Client: The target is the 3',5'-cyclic adenosine monophosphate phosphodiesterase CpdA from Eubacteriales: MALFAISDLHFGTGINKTMDVFGYKWVNHVEKTIENWKDTVTTDDTVIIPGDISWGNNLDEAKSDLDLIDSLPGRKIMLMGNHDYWWQSLSKVCAAYPNILFLQNNYYMYEDMAICGTRGWVCPNSVKFTKEDEKVYNREQLRLKLSLDAAIKSGHGEKIMVVFHYPPVNENHDRSGFINILEQYSEVKKVIYGHIHGISSDSEIFEGLHNGIDYSLVSSDFLNFKPITIEI

The starting minibinder is: QRFSDAELIREGREMLERNGSPGIPLSQFSHLDTPRGRAIEDQLYERYRAFLAERGIDAGSEATEAQAPEIFRAFLQ

Predicted starting complex, target first:
Amino acid sequence: MALFAISDLHFGTGINKTMDVFGYKWVNHVEKTIENWKDTVTTDDTVIIPGDISWGNNLDEAKSDLDLIDSLPGRKIMLMGNHDYWWQSLSKVCAAYPNILFLQNNYYMYEDMAICGTRGWVCPNSVKFTKEDEKVYNREQLRLKLSLDAAIKSGHGEKIMVVFHYPPVNENHDRSGFINILEQYSEVKKVIYGHIHGISSDSEIFEGLHNGIDYSLVSSDFLNFKPITIEI
Amino acid sequence: QRFSDAELIREGREMLERNGSPGIPLSQFSHLDTPRGRAIEDQLYERYRAFLAERGIDAGSEATEAQAPEIFRAFLQ
């Protein structure tokens, strides 16, 4: 059994909302993603999908996207991104897709490792950080603690991987409240995140080992629309 | 339809500035976890799609890939 990750699927098949308006690399991205997934993932594997999964504004609009993902090989663990408006409550999405695992203020097990996470938000930065951003940023730190503590309290937190949709640092890789929280839990070994597209081609990406924690960007366009193996 | 073109363009410029680079896909504009922010994103997407159609621009063409940041920036003008 292998563990994979890919974020920012940006499916929009139910509402004819496509990504190719943003550039050539997105042409046929749904078909590329499906083909690569079927070539890589087996039914015994697990795939973590860190947000921005479907453009649908509700479950009816997202249905074709979610049915498609549900039909793909492997066990899916999903995290909400900033465009997943169809994800209106945990109980509703769990009832609609009982074979998909939805990560929100909870955790799931992959072998002996707990999968924790939260959406995250923009981190404080020198460009623009509003009072509204601060409110969401602070709330997301509390949600990170809820997820981590759920695993620890249940006795399943001996080894932890954390999933974000947003990067846990700003563009300068300055420490954030997210990093401070993560480093308080010695059980945290791996972090993955998405959200970032194309813009980082000349920028240093926050990846690799930092204070005992290994960080990876898993956005779909960065991965050339192929789920990447996560090695712990 | 709740927002004028001028309001959408202003909001689009402000959101692009917050993400630090021209040419970032519109999907990175949502920094507000609110119904208003979601409505702005949806309307910006439809306006950009209309902008491309009105000018006969195929932004997904390999031939236009290098111009994609300029095309998006022109939309926000």
């Amino acid at each position: 059994m292998a563990l994979f990750a890919i974020s920012d699927l940006h499916f929009g098949t139910g509402i004819n909302k496509t990504m190719d308006v943003f550039g050539y690399k997105w042409v046929n991205h749904v078909e590329k993603t499906i083909e690569n997934w079927k070539d890589t993932v087996t039914t015994d594997d697990t795939v973590i999908i860190p947000g921005d999964i479907s453009w649908g504004n509700n479950l009816d609009e997202a249905k074709s996207d979610l049915d498609l993902i549900d039909s793909l090989p492997g066990r899916k663990i999903m995290l909400m991104g900033n465009h997943d408006y169809w994800w209106q409550s945990l109980s509703k999405v769990c009832a609609a897709y009982p074979n998909i695992l939805f990560l929100q203020n909870n955790y799931y097990m992959y072998e002996d490792m707990a999968i924790c996470g939260t959406r995250g938000w923009v981190c404080p930065n020198s460009v623009k950080f509003t009072k509204e951003d601060e409110k969401v940023y602070n709330r997301e730190q509390l949600r990170l603690k809820l997820s981590l503590d759920a695993a620890i309290k249940s006795g399943h937190g001996e080894k932890i991987m954390v999933v974000f949709h947003y990067p846990p640092v700003n563009e300068n890789h300055d420490r954030s409240g997210f990093i401070n929280i993560l480093e308080q839990y010695s059980e945290v070994k791996k972090v993955i995140y998405g959200h970032i597209h194309g813009i980082s081609s000349d920028s240093e990406i926050f990846e690799g080992l930092h204070n005992g924690i290994d960080y990876s960007l898993v956005s779909s366009d960065f991965l050339n629309f192929k789920p990447i193996t996560i090695e712990i | 339809q709740r927002f004028s073109d001028a309001e959408l363009i202003r909001e689009g410029r402000e959101m692009l500035e917050r993400n630090g680079s021209p040419g970032i896909p519109l999907s990175q504009f949502s920094h507000l976890d609110t119904p208003r922010g979601r409505a702005i994103e949806d309307q910006l997407y439809e306006r950009y799609r209309a902008f491309l159609a009105e000018r006969g621009i195929d932004a997904g063409s390999e031939a236009t890939e290098a111009q994609a940041p300029e095309i998006f920036r022109a939309f926000l003008q």

Consultant: All structures and binding outcomes here are predictions from modelled complexes, not measurements.

Client: If the binder takes L to R at position 26, Y to R at position 45 and L to G at position 52, is it predicted to bind more strongly or weakly?

Consultant: Far more weakly, so the starting design remains our template. The original residues together cover target V21 and F22, and the mutant has no reliable pose. Arginines and glycine probably suit that hydrophobic patch poorly.

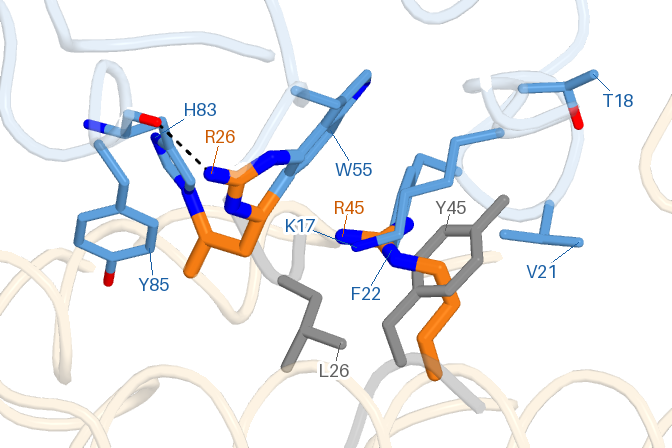
Y to R at position 45 and L to R at position 26, with old side chains gray, new ones orange and target residues, including V21 and F22, blue. Only one of the repeated predictions is pictured each time, with dashes for its possible hydrogen bonds; a bond that most other predictions lack is treated as absent in the text.

Client: Would you expect D to E at position 33 and R to H at position 38 to help engagement?

Consultant: No, predicted engagement is about the same, and the template stays. Loop residue E33 preserves the salt bridges to target R119 and R139, while H38 in helix 2 rests against target Y85 as arginine does.

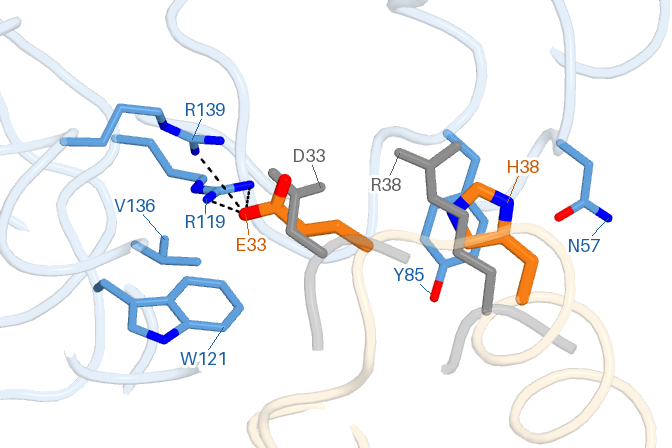
D to E at position 33 and R to H at position 38, with target Y85, R119 and R139.

Client: Could S to Q at position 30, D to E at position 33 and Y to I at position 48 cost some grip?

Consultant: Yes, the predicted grip loosens sharply, and the mutant is dropped. It has no dependable pose. In the template, loop residue S30 makes a backbone hydrogen bond with target N82, and Y48 in helix 2 covers target V21 and F22. Since E33 is tolerated in the previous mutant, the other replacements are likelier causes.

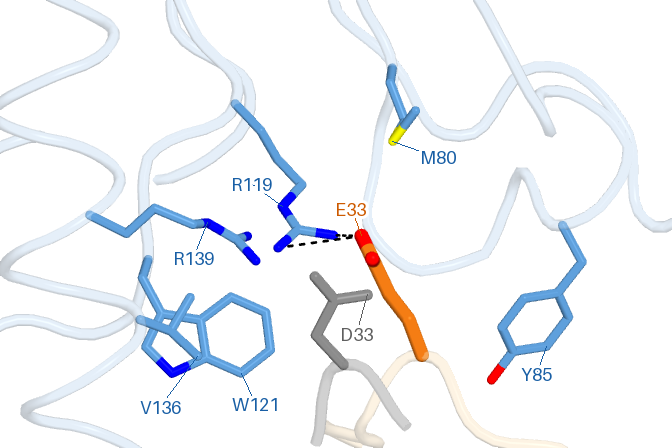
D to E at position 33, with target R119 and R139.

Client: With S to F at position 21, E to R at position 41 and G to A at position 60, would you call the binder stronger or weaker?

Consultant: Stronger, by prediction, and this becomes the template. Where serine has no lasting contact, loop residue F21 meets target P167, N170, E171 and I196. R41 in helix 2 adds hydrogen bonds to target N57 and the W55 backbone, despite the target's positive K17 nearby. A60 trades a backbone hydrogen bond with target D20 for packing. The credit is inseparable.

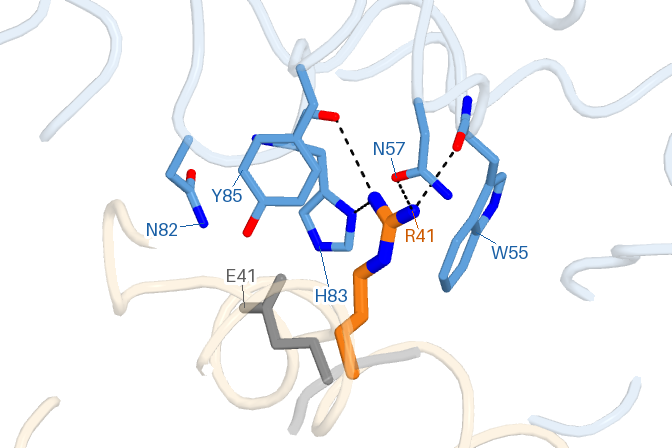
E to R at position 41, with target W55, N57 and H83.

Client: Should D to S at position 33 and A to S at position 60 help engagement?

Consultant: No, it seems unaffected in the model, so the template stays. S33 loses the salt bridge to target R119 but touches target Y85, and S60 still lies against target D20. That bridge appears dispensable.

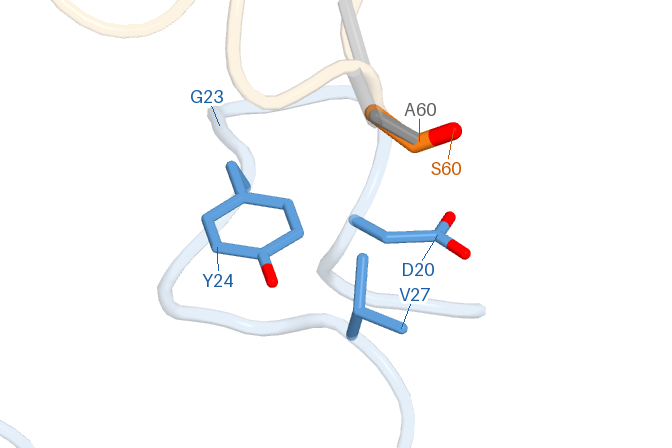
A to S at position 60, with target D20 and Y24.

Client: Could L to F at position 32 and A to M at position 68 loosen the grip?

Consultant: No, the predicted grip tightens, and both carry forward. Loop position 32 exchanges a backbone hydrogen bond with target Y85 for packing against target W121, E132 and V136. M68 in helix 3 reaches target F22, which alanine only grazes. Burying more nonpolar surface may outweigh the polar contacts lost.

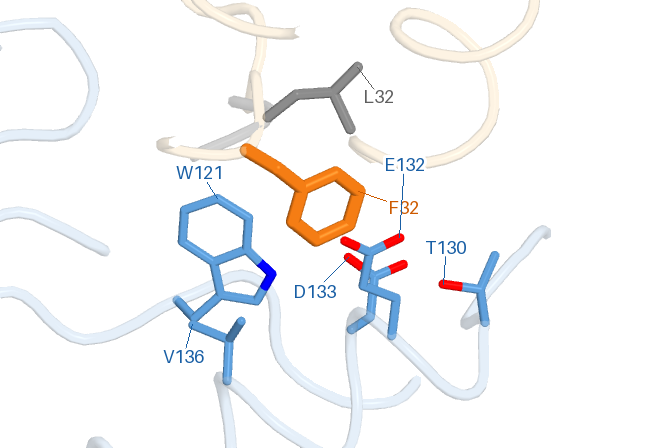
L to F at position 32, with target W121, E132 and V136.

Client: Would R to K at position 18, S to R at position 61 and E to R at position 62 make a stronger or weaker binder?

Consultant: Far weaker, as predicted binding goes, so the template stays. Its R18 in helix 1 forms a salt bridge with target D133, while E62 and, marginally, S61 touch target Y24. Lysine keeps the charge but may miss arginine's geometry, though without a trustworthy pose the cause is open.

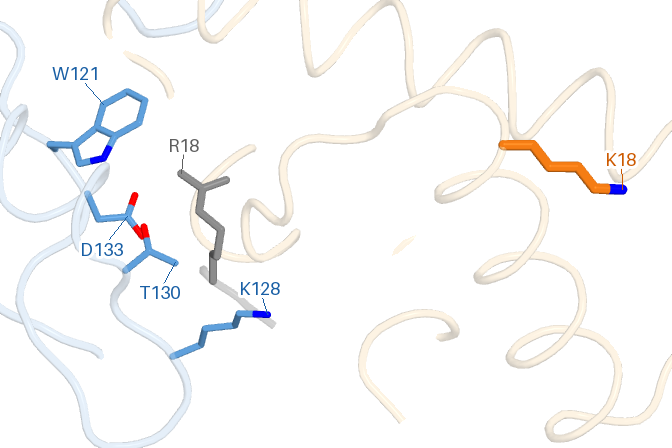
R to K at position 18, overlaid on the template's pose, with target K128 and D133.

Client: Would you expect Y to M at position 45, L to Y at position 52 and E to I at position 62 to help?

Consultant: No, they are expected to hinder engagement severely, and none is kept. The template's Y45 contacts target K17, V21, F22 and W55 and hydrogen-bonds to the T18 backbone; its L52 and E62 meet target V21 and Y24. No clear pose emerges, but losing tyrosine's ring and hydroxyl at 45 plausibly contributes.

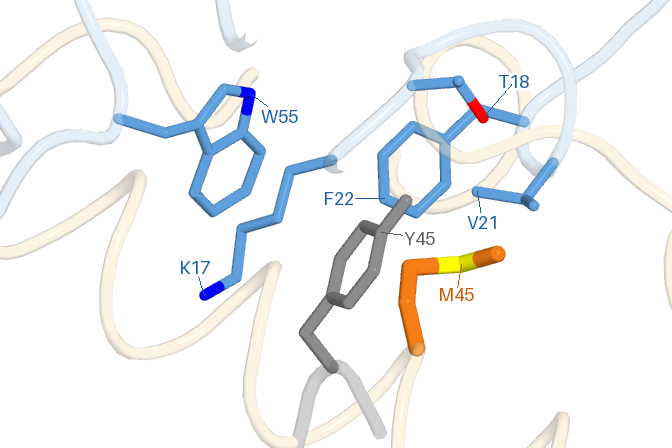
Y to M at position 45, overlaid on the template's pose, with target T18, V21 and F22.

Client: Could N to L at position 19 and R to L at position 38 cost some grip?

Consultant: Yes, the modelled grip loosens, and the template stays. Position 19 still only skims the target, and L38 retains contact with target Y85 while adding N57. However, binder F32 leaves target W121, E132 and V136, so the cost may be indirect.

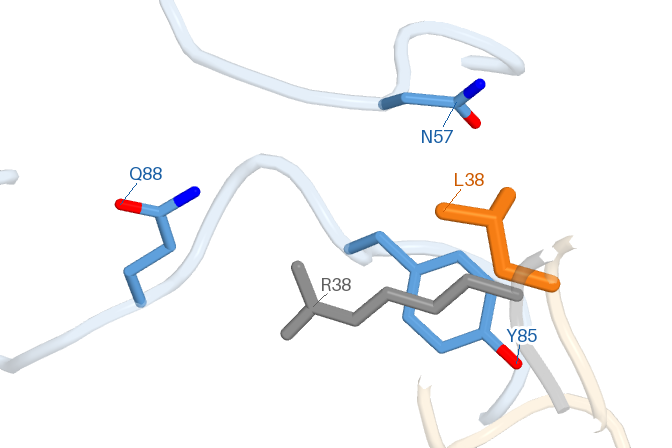
R to L at position 38, with target N57 and Y85.

Client: With E to A at position 17 and N to D at position 19, is the binder stronger or weaker?

Consultant: Stronger in the prediction, making this the template. Both sit in helix 1. A17 keeps the contact with target K128, and D19 hydrogen-bonds to target H195, which asparagine hardly reaches. Binder R18 also gains contacts with target N125 and D133. Aspartate, a good hydrogen-bond acceptor, may help seat this helix end.

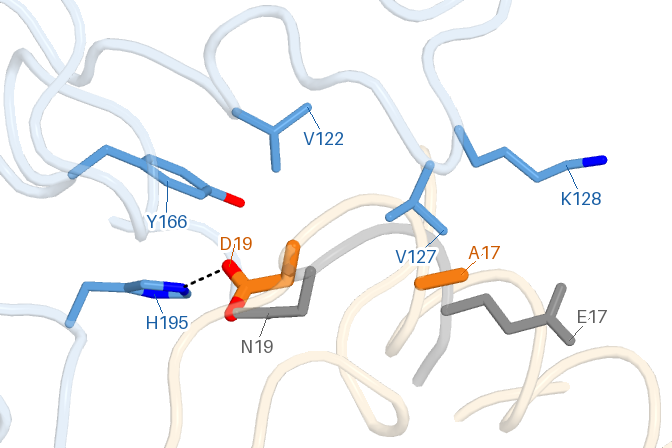
N to D at position 19 and E to A at position 17, with target K128 and H195.

Client: Should L to K at position 26, A to I at position 59 and E to R at position 65 help engagement?

Consultant: No, predicted engagement falls steeply, and they are dropped. In the template, L26 touches target F22, A59 sits against target V21, and both A59 and E65 hydrogen-bond to the target's Y24 backbone. Added bulk and positive charge may disrupt this fit, but there is no reliable pose to check.

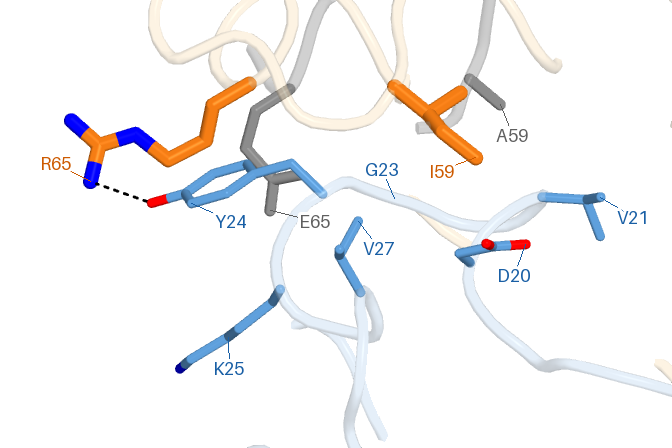
A to I at position 59 and E to R at position 65, with target V21 and Y24.

Client: Could G to P at position 20 and I to S at position 24 weaken the grip?

Consultant: No, the predicted grip stays much as before, and the template is unchanged. In this loop, P20 gains packing against target N125, V127 and E171, while position 24 leaves target F22 for I196 and the H197 backbone. Gains and losses may cancel.

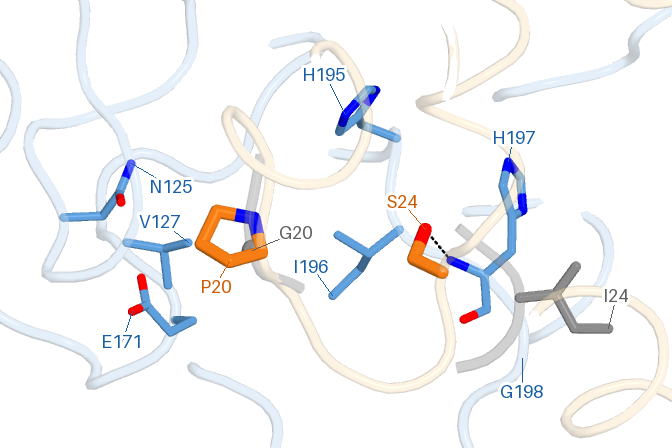
I to S at position 24 and G to P at position 20, with target V127, I196 and H197.

Client: Would F to T at position 29 and G to V at position 37 give a stronger or weaker binder?

Consultant: Much weaker in the model, so neither is kept. Loop position 29 loses its backbone hydrogen bond with target H83, while 37 in helix 2 still only brushes target Y85. Binder R18 and Y45 also lose contacts, suggesting wider disturbance of the binder's shape.

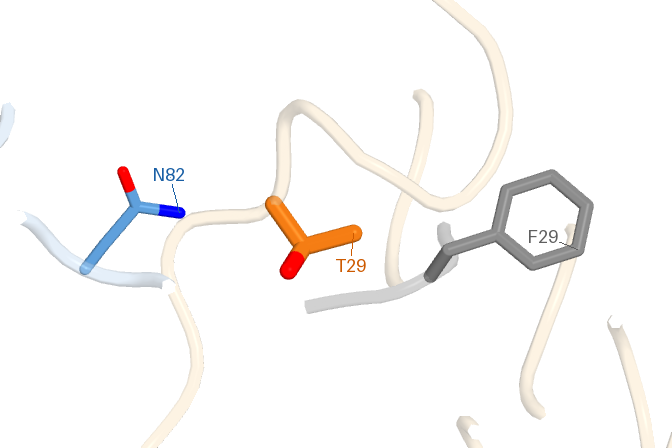
F to T at position 29, with the template overlaid on the mutant's pose beside target N82.

Client: Would you expect F to N at position 21, F to W at position 32 and S to A at position 61 to help?

Consultant: No, they are predicted to hinder, and the template stays. N21 retains only target I196, whereas W32 keeps phenylalanine's partners and A61 remains peripheral. Losing the ring at 21 seems the likeliest cause, although binder R18 also sheds contacts.

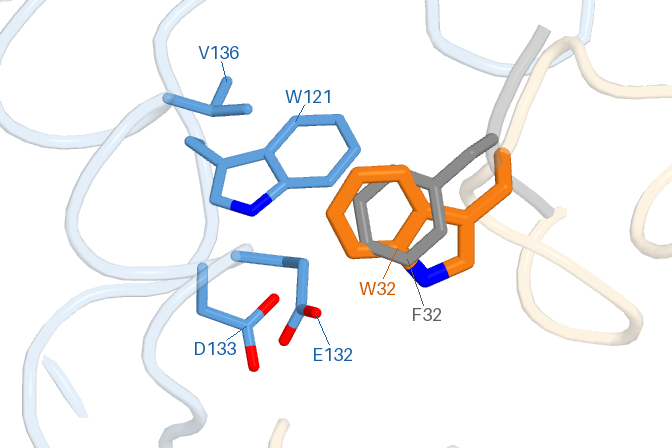
F to W at position 32, with target W121, E132 and V136.

Client: Could D to S at position 19, D to S at position 33 and A to G at position 59 cost some grip?

Consultant: Yes, the computed grip loosens greatly, so the mutant is dropped. S19 loses the bond to target H195, and G59 loses its hold on target V21 and Y24. S33 still touches target Y85 and is tolerated earlier, which points toward the other two.

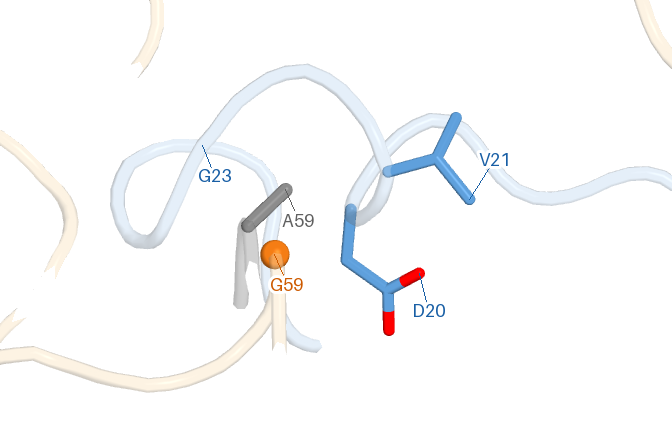
A to G at position 59, with target D20, V21 and G23.

Client: With D to Q at position 19, I to Q at position 24 and E to K at position 65, is the binder stronger or weaker?

Consultant: Far weaker by prediction, and the template stays. The pose shifts, and these positions respectively lose their contacts with target H195, F22 and Y24. Since serine at 24 is tolerated alongside P20, losing the two acidic residues may matter more.

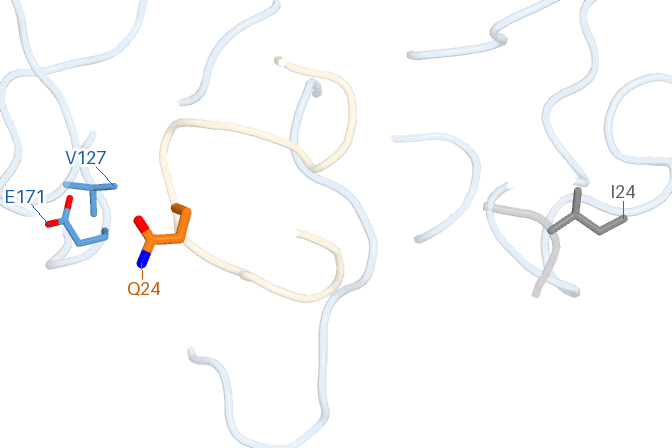
I to Q at position 24, with the template overlaid on the mutant's pose beside target V127 and E171.

Client: Which design is best overall?

Consultant: The template carrying A17, D19, F21, F32, R41, A60 and M68, predicted to bind far better than the start, with a confidently modelled interface: QRFSDAELIREGREMLARDGFPGIPLSQFSHFDTPRGRAIRDQLYERYRAFLAERGIDAASEATEAQMPEIFRAFLQ

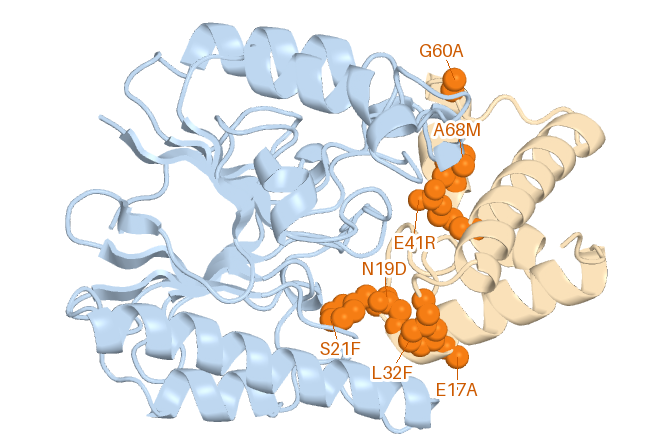
The final complex, with the target pale blue, the binder pale orange and side chains that differ from the start as orange spheres.

Client: What does this target want from a binder?

Consultant: The predictions favor hydrophobic cover for target V21 and F22, supplied by binder L26, Y45, Y48, L52, A59 and M68. They also favor aromatic rings at 21, against target P167 and I196, and at 32, against target W121 and V136. The preferred polar links join binder R18 to target D133, D19 to target H195, R41 to target W55, N57 and H83, and E65 to the target's Y24 backbone. Binder position 33 looks permissive.

They disfavor positive charge or glycine facing the hydrophobic patch, removing the rings at 21, 29, 45 or 48, and giving up D19. Because the replacements come in groups, each single-position preference remains an inference.